The binder covered a largely helical surface of a DUF3310 domain-containing protein from Pseudomonadaceae. This surface ran from a methionine-rich patch, past two glutamates and along a glycine-bearing helix face, to a group of aromatic and basic side chains. All structures and outcomes described here were computed, and none was measured in an assay.

Target sequence: MESVIDMVNHPGHYKGKLDPMLAAVRGALVEDVDGINIECFEAMVSMMTIEELRGYLRGNSFKYRWRYQKKAGIQDLEKAGIQDLEKAEWYEKKLLRLERAVREYLLSQERAA

Starting minibinder, 84 residues: SEKLSKEDIEILKMLVKKGQEAKDDEPLFKYLFGFVYGFVGANIENLEILMKYRPKLKEAFENGDADKIIELVKEMQKIEEELQ

Predicted structure:
């Protein structure tokens, strides 16, 4: 498999069918991802239901926030603790982008209906 | 990545409480599955394999079985490490 397009076209091998709402909002989630990492992140997003993706983003954020808390105030771990907080922020930013895109999708569905 | 910290165990116990409250709430169980995937560091190389844990995770969450959830998370972390 060479591209994220192949992963999207063959979702049955990785999980069930792609969630229609996730398919519609996927672009917003990858917009600010570095080009080299777009294929990996977009593939991950396509393999999960929207509810699983919400949990995935939150679970990562929660993990890094807890690990930051353990390192806070320890001299030799200050840089690693800040990195954990930056990672937690990245996942929360993605979760916010997801929820905004879902809201816009639902509003668009309401207007078309 | 190697061993679960005391903080990690506290997080997993909170998830078990959430799962125990779920009672046929499929969106909540899916959210909890995703949370575990993120917690164990799932990536593109291992996500499909880790998703096979969903039936065992659901049963353990429904039963409020924190020891089983901890056991399953350790198994999933080991798979994540082997496939990186």
């Amino acid at each position: 498999m060479e591209s994220v397009i192949d992963m999207v076209n063959h979702p049955g091998h990785y999980k069930g069918k792609l969630d229609p709402m996730l398919a519609a909002v996927r672009g917003a989630l990858v917009e600010d991802v570095d080009g080299i990492n777009i294929e990996c992140f977009e593939a991950m997003v396509s393999m999960m239901t929207i509810e699983e993706l919400r949990g995935y983003l939150r679970g990562n954020s929660f993990k890094y926030r807890w690990r930051y808390q353990k390192k806070a105030g320890i001299q030799d771990l200050e840089k690693a603790g800040i990195q954990d907080l930056e990672k937690a922020e990245w996942y929360e930013k993605k979760l916010l982008r997801l929820e905004r895109a879902v809201r816009e999708y639902l509003l668009s569905q309401e207007r078309a209906a | 990545s190697e061993k679960l910290s005391k903080e990690d165990i506290e997080i997993l116990k909170m998830l078990v409480k959430k799962g125990q409250e779920a009672k046929d709430d499929e969106p909540l169980f899916k959210y909890l599955f995703g949370f575990v995937y993120g917690f164990v560091g799932a990536n593109i190389e291992n996500l499909e394999i880790l998703m096979k844990y969903r039936p065992k995770l659901k049963e353990a969450f429904e039963n409020g079985d924190a020891d089983k959830i901890i056991e399953l998370v350790k198994e999933m972390q080991k798979i994540e490490e082997e496939l990186q």

Binder helix 1 lay against target Phe62 and Trp66, helix 2 crossed target Gly55 and Gly59, and helix 3 met target Met44, Met47 and Met48. Each round made several swaps in the reference, the best binder so far. Below, swapped residues belong to the binder and the partners they touched belong to the target.

Round 1 combined S5D, F35Y and M51A. Ser5 had grazed Lys70, Phe35 had rested on Gly55, Arg58, Gly59 and Phe62, and Met51 had met Met48. The variant ranked far worse and could not be placed reliably on the target. A buried hydroxyl or lost nonpolar bulk may have contributed.

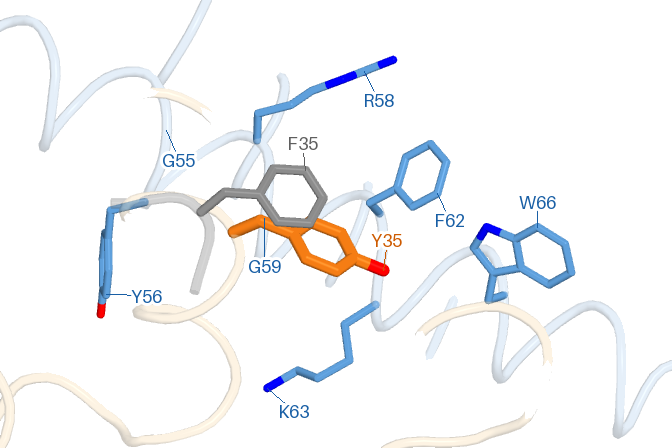
F35Y is shown near target Gly55, Gly59 and Phe62, with the old side chain gray, the new one orange and target residues blue. Only one of the repeated predictions is pictured each time, with dashes for its possible hydrogen bonds; a bond that most other predictions lack is treated as absent in the text.

Round 2 paired P27K with R54Y. Pro27 in helix 2 had brushed Glu51, while Arg54 in helix 3 had formed a salt bridge with Glu52. Computed binding went down sharply. No dependable complex emerged, so contacts could not explain the result or separate the swaps.

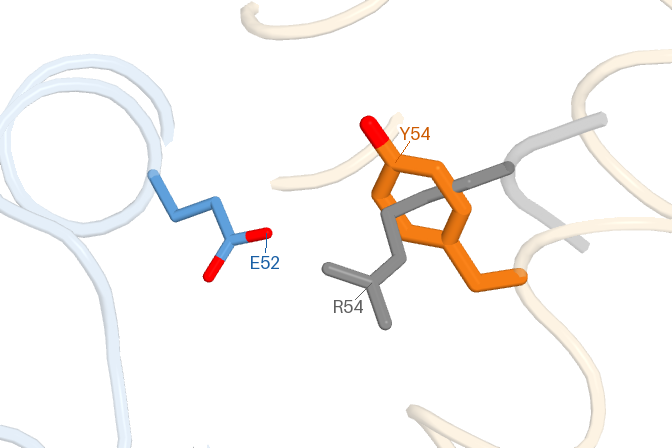
R54Y is shown beside target Glu52.

Round 3 introduced E10Y, F39E and I44M. Glu10 had lightly touched Trp66, Phe39 had skimmed Gly59 and Lys63, and loop residue Ile44 had leaned on Ala43 and Met44. The design ranked far lower, with no well-defined placement. Putting a charge in place of a ring may have disturbed nonpolar packing.

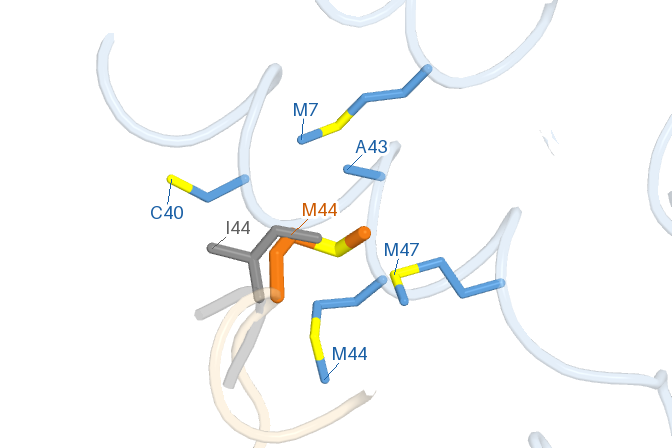
I44M is shown with target Cys40, Ala43, Met44 and Met47.

Round 4 applied F35M, M51L and R54V to the still unchanged starting design. Phe35 had covered the Gly55 to Phe62 stretch, Met51 had touched Met48, and Arg54 had paired with Glu52. The variant ranked better and became the reference. The binder shifted: Met35 kept Gly55 and Arg58, Leu51 had no stable partner, and Val54 met Met47. Binder Glu2 also gained a salt bridge to target Lys71, so the benefit may have come from the new seating as a whole.

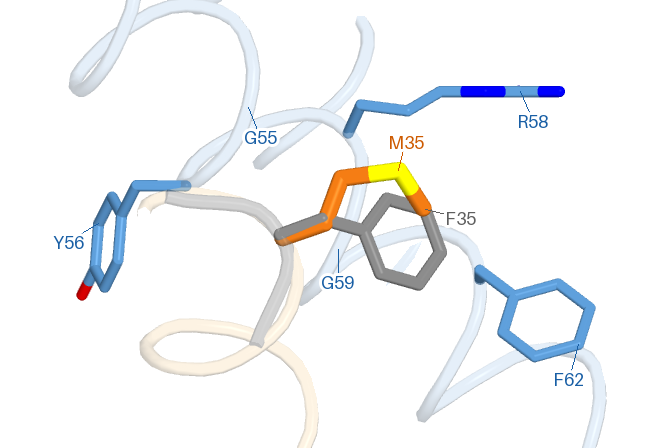
F35M is shown against target Gly55, Arg58, Gly59 and Phe62.

Round 5 tested K30H, F39N and L47I. Lys30 had lain against Thr49 and Glu52, Phe39 against Phe62 and Lys63, and Leu47 against Cys40. Computed binding fell steeply. In a different binding orientation, His30 touched Glu51, Asn39 hydrogen-bonded to Lys63 and Ile47 met Met47. As in round 3, losing the ring at position 39 was a plausible but unisolated cause.

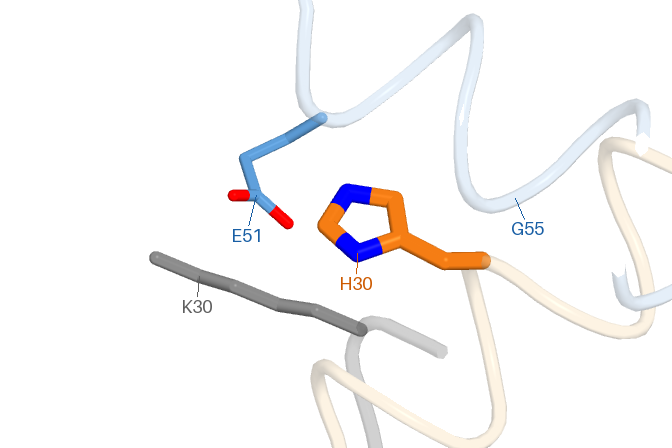
K30H is shown with target Glu51 and Gly55.

Round 6 made M35F and V54Y, where Met35 had touched Gly55 and Arg58, and Val54 had touched Met47. The design ranked higher, and both swaps were kept. Phe35 again reached Gly59 and Phe62, while Tyr54 lay on Met47 and Met48 and hydrogen-bonded to Glu52. Glycines leave a helix backbone exposed, which probably suited a flat ring, and tyrosine could serve both the methionines and the neighboring acid.

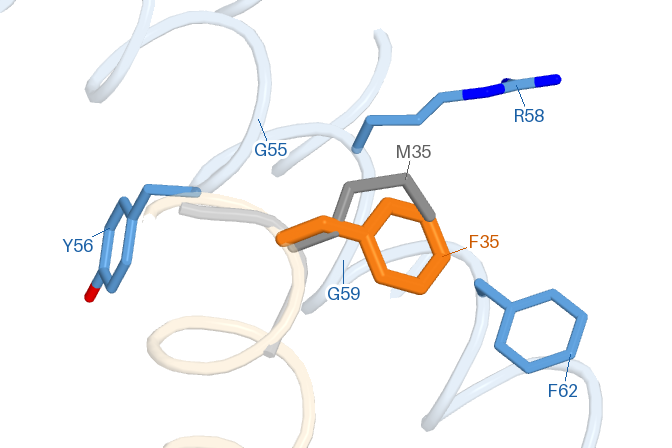
M35F is shown with target Gly55, Arg58, Gly59 and Phe62.

Round 7 placed G34E and Y37I in helix 2. Gly34 had shared a backbone hydrogen bond with Tyr56, and Tyr37 had contacted Met44, Met48 and Tyr56. The variant ranked far worse, and its position on the target was uncertain. Glutamate probably crowded the closely approaching backbones, although removing the tyrosine may also have mattered.

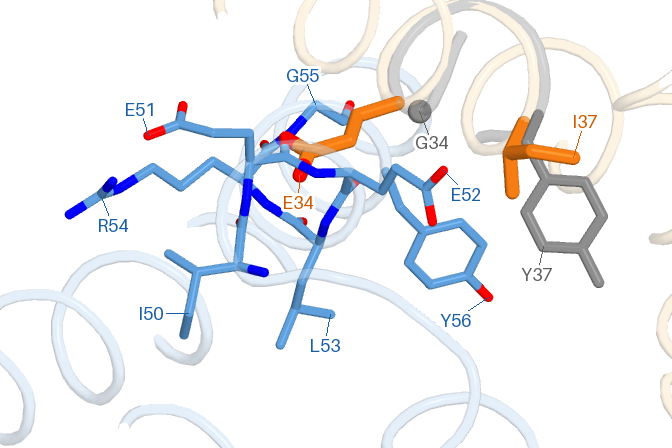
G34E and Y37I are shown near target Glu52, Gly55 and Tyr56.

Round 8 brought E26P, P27K and L51V. Glu26 had lacked a steady partner, Pro27 had touched Glu51, and Leu51 had by then settled on Ala43, Met44 and Met47. Computed binding went up, and all three swaps were carried forward. Pro26 stayed off the interface, Lys27 lay against Glu51, and Val51 met Cys40 and Met47. Binder Tyr54 gained a hydrogen bond to the backbone of target Met47. The smaller valine may have seated helix 3 better, and lysine may have complemented the nearby acid. Lys27 and Tyr54 had fared badly together in round 2, so their effect evidently depended on context.

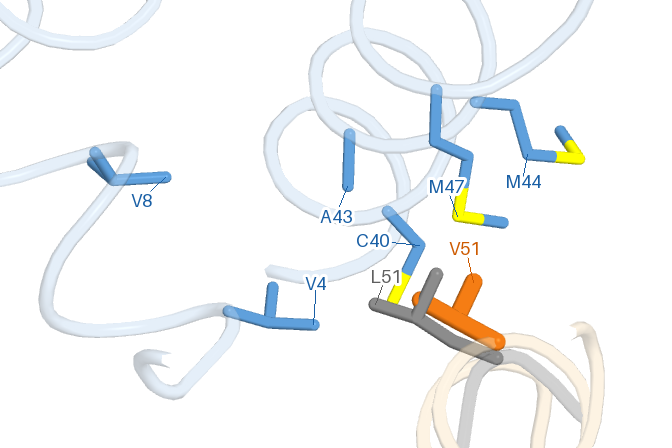
L51V is shown among target Cys40, Ala43, Met44 and Met47.

Round 9 tried E2P, L47F and E48D. Glu2 had formed salt bridges with Arg67 and Lys71, Leu47 had nestled against Asn37, Cys40 and Phe41, and Glu48 had grazed Cys40. The variant ranked lower. Pro2 hardly reached Arg67, Phe47 met Ile36, Phe41 and Met44, and Asp48 touched Cys40. The lost charge pairs may have outweighed the added packing on Met44.

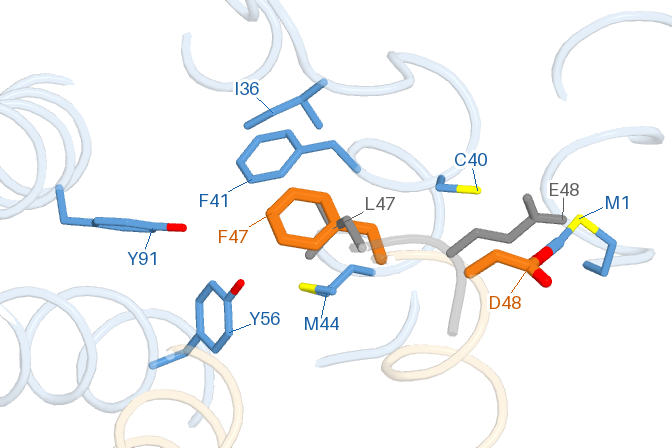
L47F and E48D are shown with target Ile36, Cys40, Phe41 and Met44.

Round 10 combined E7Y and F35Y. Glu7 in helix 1 had touched Trp66 and paired with Lys70, and Phe35 had covered the glycine face. Computed binding went down. Tyr7 kept Trp66 without the salt bridge, while Tyr35 retained all of phenylalanine's partners. The missing charge pair could account for this, as could binder Tyr54 losing contact with target Met48 and the Met47 backbone.

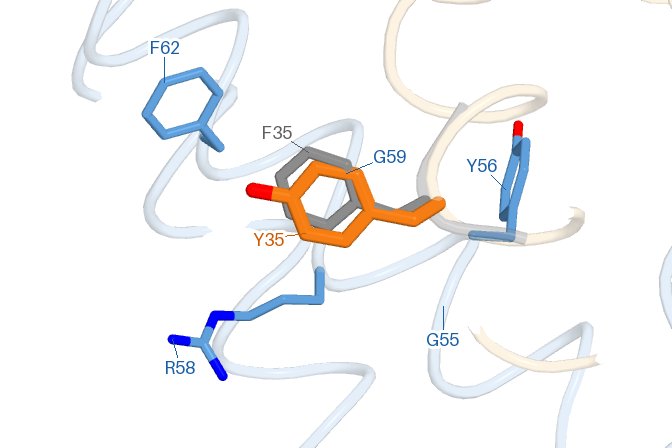
F35Y is shown beside target Gly55, Arg58, Gly59 and Phe62.

Round 11 introduced E2W and K27R. Glu2, in the N-terminal loop, had paired with Arg67 and Lys71, and Lys27 had touched Glu51. This design ranked worse. Both new residues lay against those same partners, but tryptophan could form no salt bridges, suggesting that this basic patch favored charge over bulk.

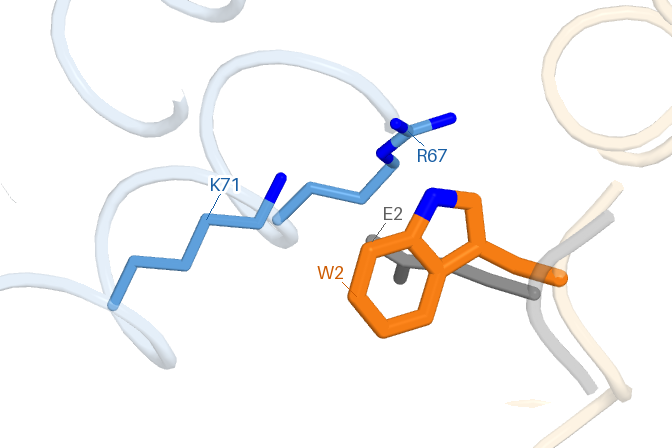
E2W is shown with target Arg67 and Lys71.

Round 12 made E2L and L47D, replacing the acid beside Arg67 and Lys71 and the leucine on Asn37, Cys40 and Phe41. The variant ranked below the reference. Leu2 kept only Arg67, and Asp47 only Cys40. Either swap could have been responsible, since one removed a complementary charge and the other put a charge against a largely nonpolar patch.

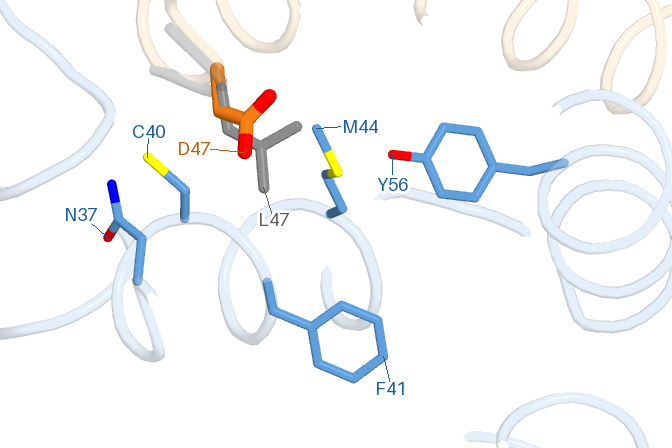
L47D is shown near target Asn37, Cys40 and Phe41.

Round 13 tested E7I, F33H and G34Y. Glu7 had engaged Trp66 and Lys70, Phe33 had touched Glu52, and Gly34 had bonded to the Tyr56 backbone. Computed binding went down by a large margin. Ile7 retained only Trp66, His33 had no lasting contact, and Tyr34 pressed against Met48, Glu52 and Tyr56 without the backbone bond. Together with round 7, this suggested that position 34 had little room for a side chain.

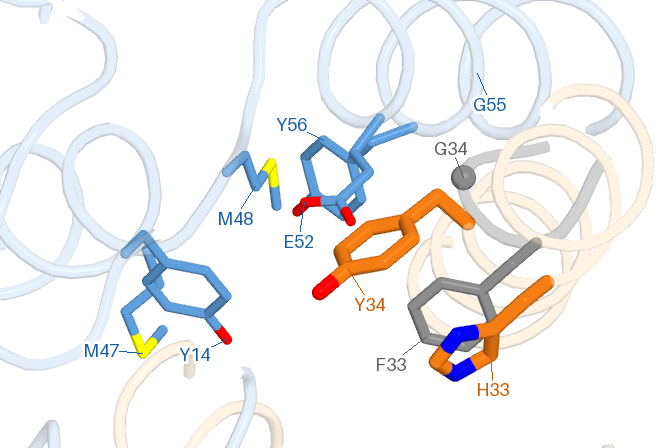
G34Y and F33H are shown with target Met48, Glu52, Gly55 and Tyr56.

Round 14 paired K27P with L47K. Lys27 had rested on Glu51, and Leu47 on Asn37, Cys40 and Phe41. The design ranked lower. Pro27 only skimmed Glu51, and Lys47 held Cys40 alone. Like aspartate, lysine gave up Phe41, so the patch seemed to suit neither charge, though the reduced Glu51 contact may have shared the cost.

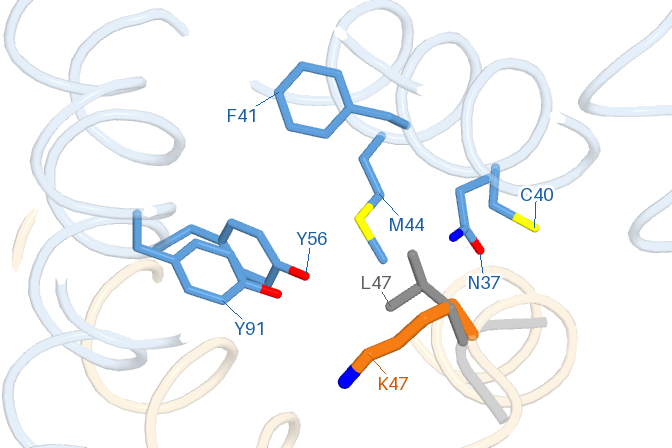
L47K is shown beside target Asn37, Cys40 and Phe41.

Round 15 applied N43F, V51L and Y54R. Asn43 had hydrogen-bonded to Lys63, Val51 had touched Cys40 and Met47, and Tyr54 had spanned Met47, Met48 and Glu52. The variant ranked far worse. Phe43 met Lys63 without a hydrogen bond, and Leu51 moved to Met44. Arg54 bonded to Glu52 and the Met47 backbone but lacked tyrosine's packing. Reduced cover of Met47 and Met48 probably added to the loss at Lys63.

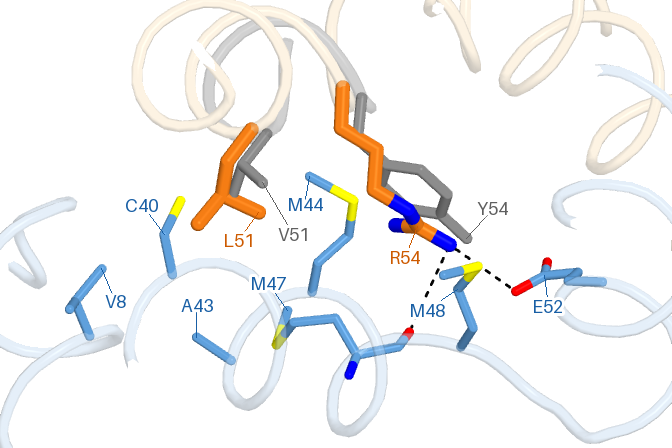
V51L and Y54R are shown with target Met44, Met47, Met48 and Glu52.

Round 16 combined E2L, F39Y and E48K. Glu2 had paired with Arg67 and Lys71, Phe39 had lain on Phe62 and Lys63, and Glu48 had brushed Cys40. Computed binding dropped. Leu2 touched only Arg67, Tyr39 preserved the ring contacts, and Lys48 met Met1 and Cys40. Binder positions 39 and 43 both lost hydrogen bonds to target Lys63, which may have compounded the missing salt bridges.

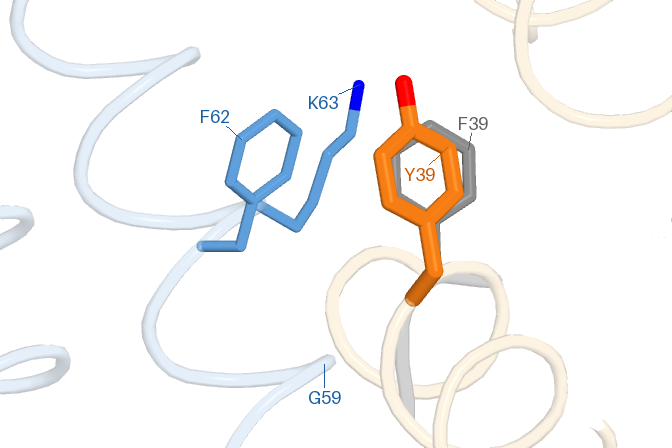
F39Y is shown against target Gly59, Phe62 and Lys63.

Round 17 tried F35M, L47D and V51E. Phe35 had covered the glycine face, Leu47 the patch around Phe41, and Val51 both Cys40 and Met47. The design ranked far lower. Met35 kept only Gly55, Asp47 kept only Cys40, and Glu51 lay against Met44 and Met47. Thinner central packing and the cost of drawing two acids out of water were likely contributors.

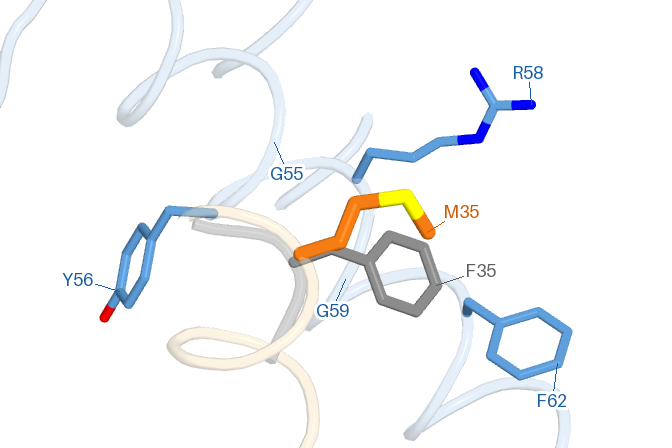
F35M is shown near target Gly55, Arg58, Gly59 and Phe62.

Round 18 made F33W and Y54L. Phe33 had touched Glu52, and Tyr54 had combined methionine packing with hydrogen bonds to Glu52 and the Met47 backbone. Computed binding was essentially unchanged, and the reference was retained. Trp33 still met Glu52, and Leu54 still covered Met47 and Met48. Nonpolar contact may therefore have mattered more than hydrogen bonding at position 54, unless tryptophan offset a loss.

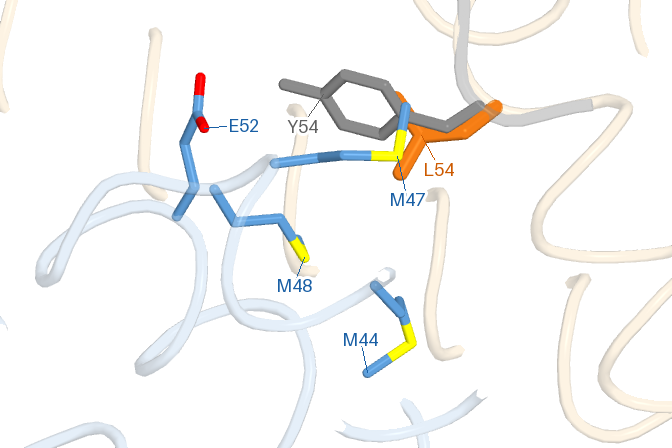
Y54L is shown with target Met44, Met47, Met48 and Glu52.

The best design overall came from round 8. It carried E26P, P27K, M51V and R54Y relative to the start, ranked far better, and had a confidently predicted interface.

Final sequence: SEKLSKEDIEILKMLVKKGQEAKDDPKLFKYLFGFVYGFVGANIENLEILVKYYPKLKEAFENGDADKIIELVKEMQKIEEELQ

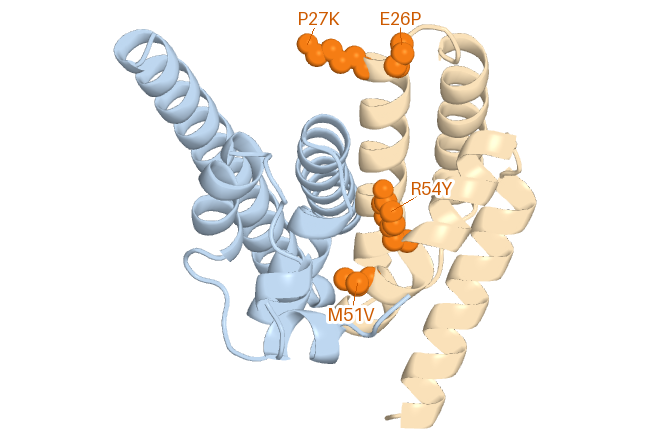
The final complex is shown with the target pale blue, the binder pale orange and side chains that differ from the start as orange spheres.

Because swaps always came in groups, preferences at single positions remained inferences. The predictions favored a binder whose helix 2 lay close to the target, with glycine at 34 beside target Tyr56, phenylalanine at 35 over target Gly55 and Gly59, and aromatic rings at 37 and 39. On helix 3 they favored leucine at 47, a compact nonpolar residue at 51, and tyrosine or possibly leucine at 54 over target Met47 and Met48. Around this core, they favored acids at binder positions 2 and 7 facing target Arg67, Lys70 and Lys71, lysine at 27 beside target Glu51, and asparagine at 43 bonding to target Lys63. The changes to avoid, by these predictions, were bulk at 34, nonaromatic polar residues at 39, charges at 47 or 51, and removal of the N-terminal salt bridges.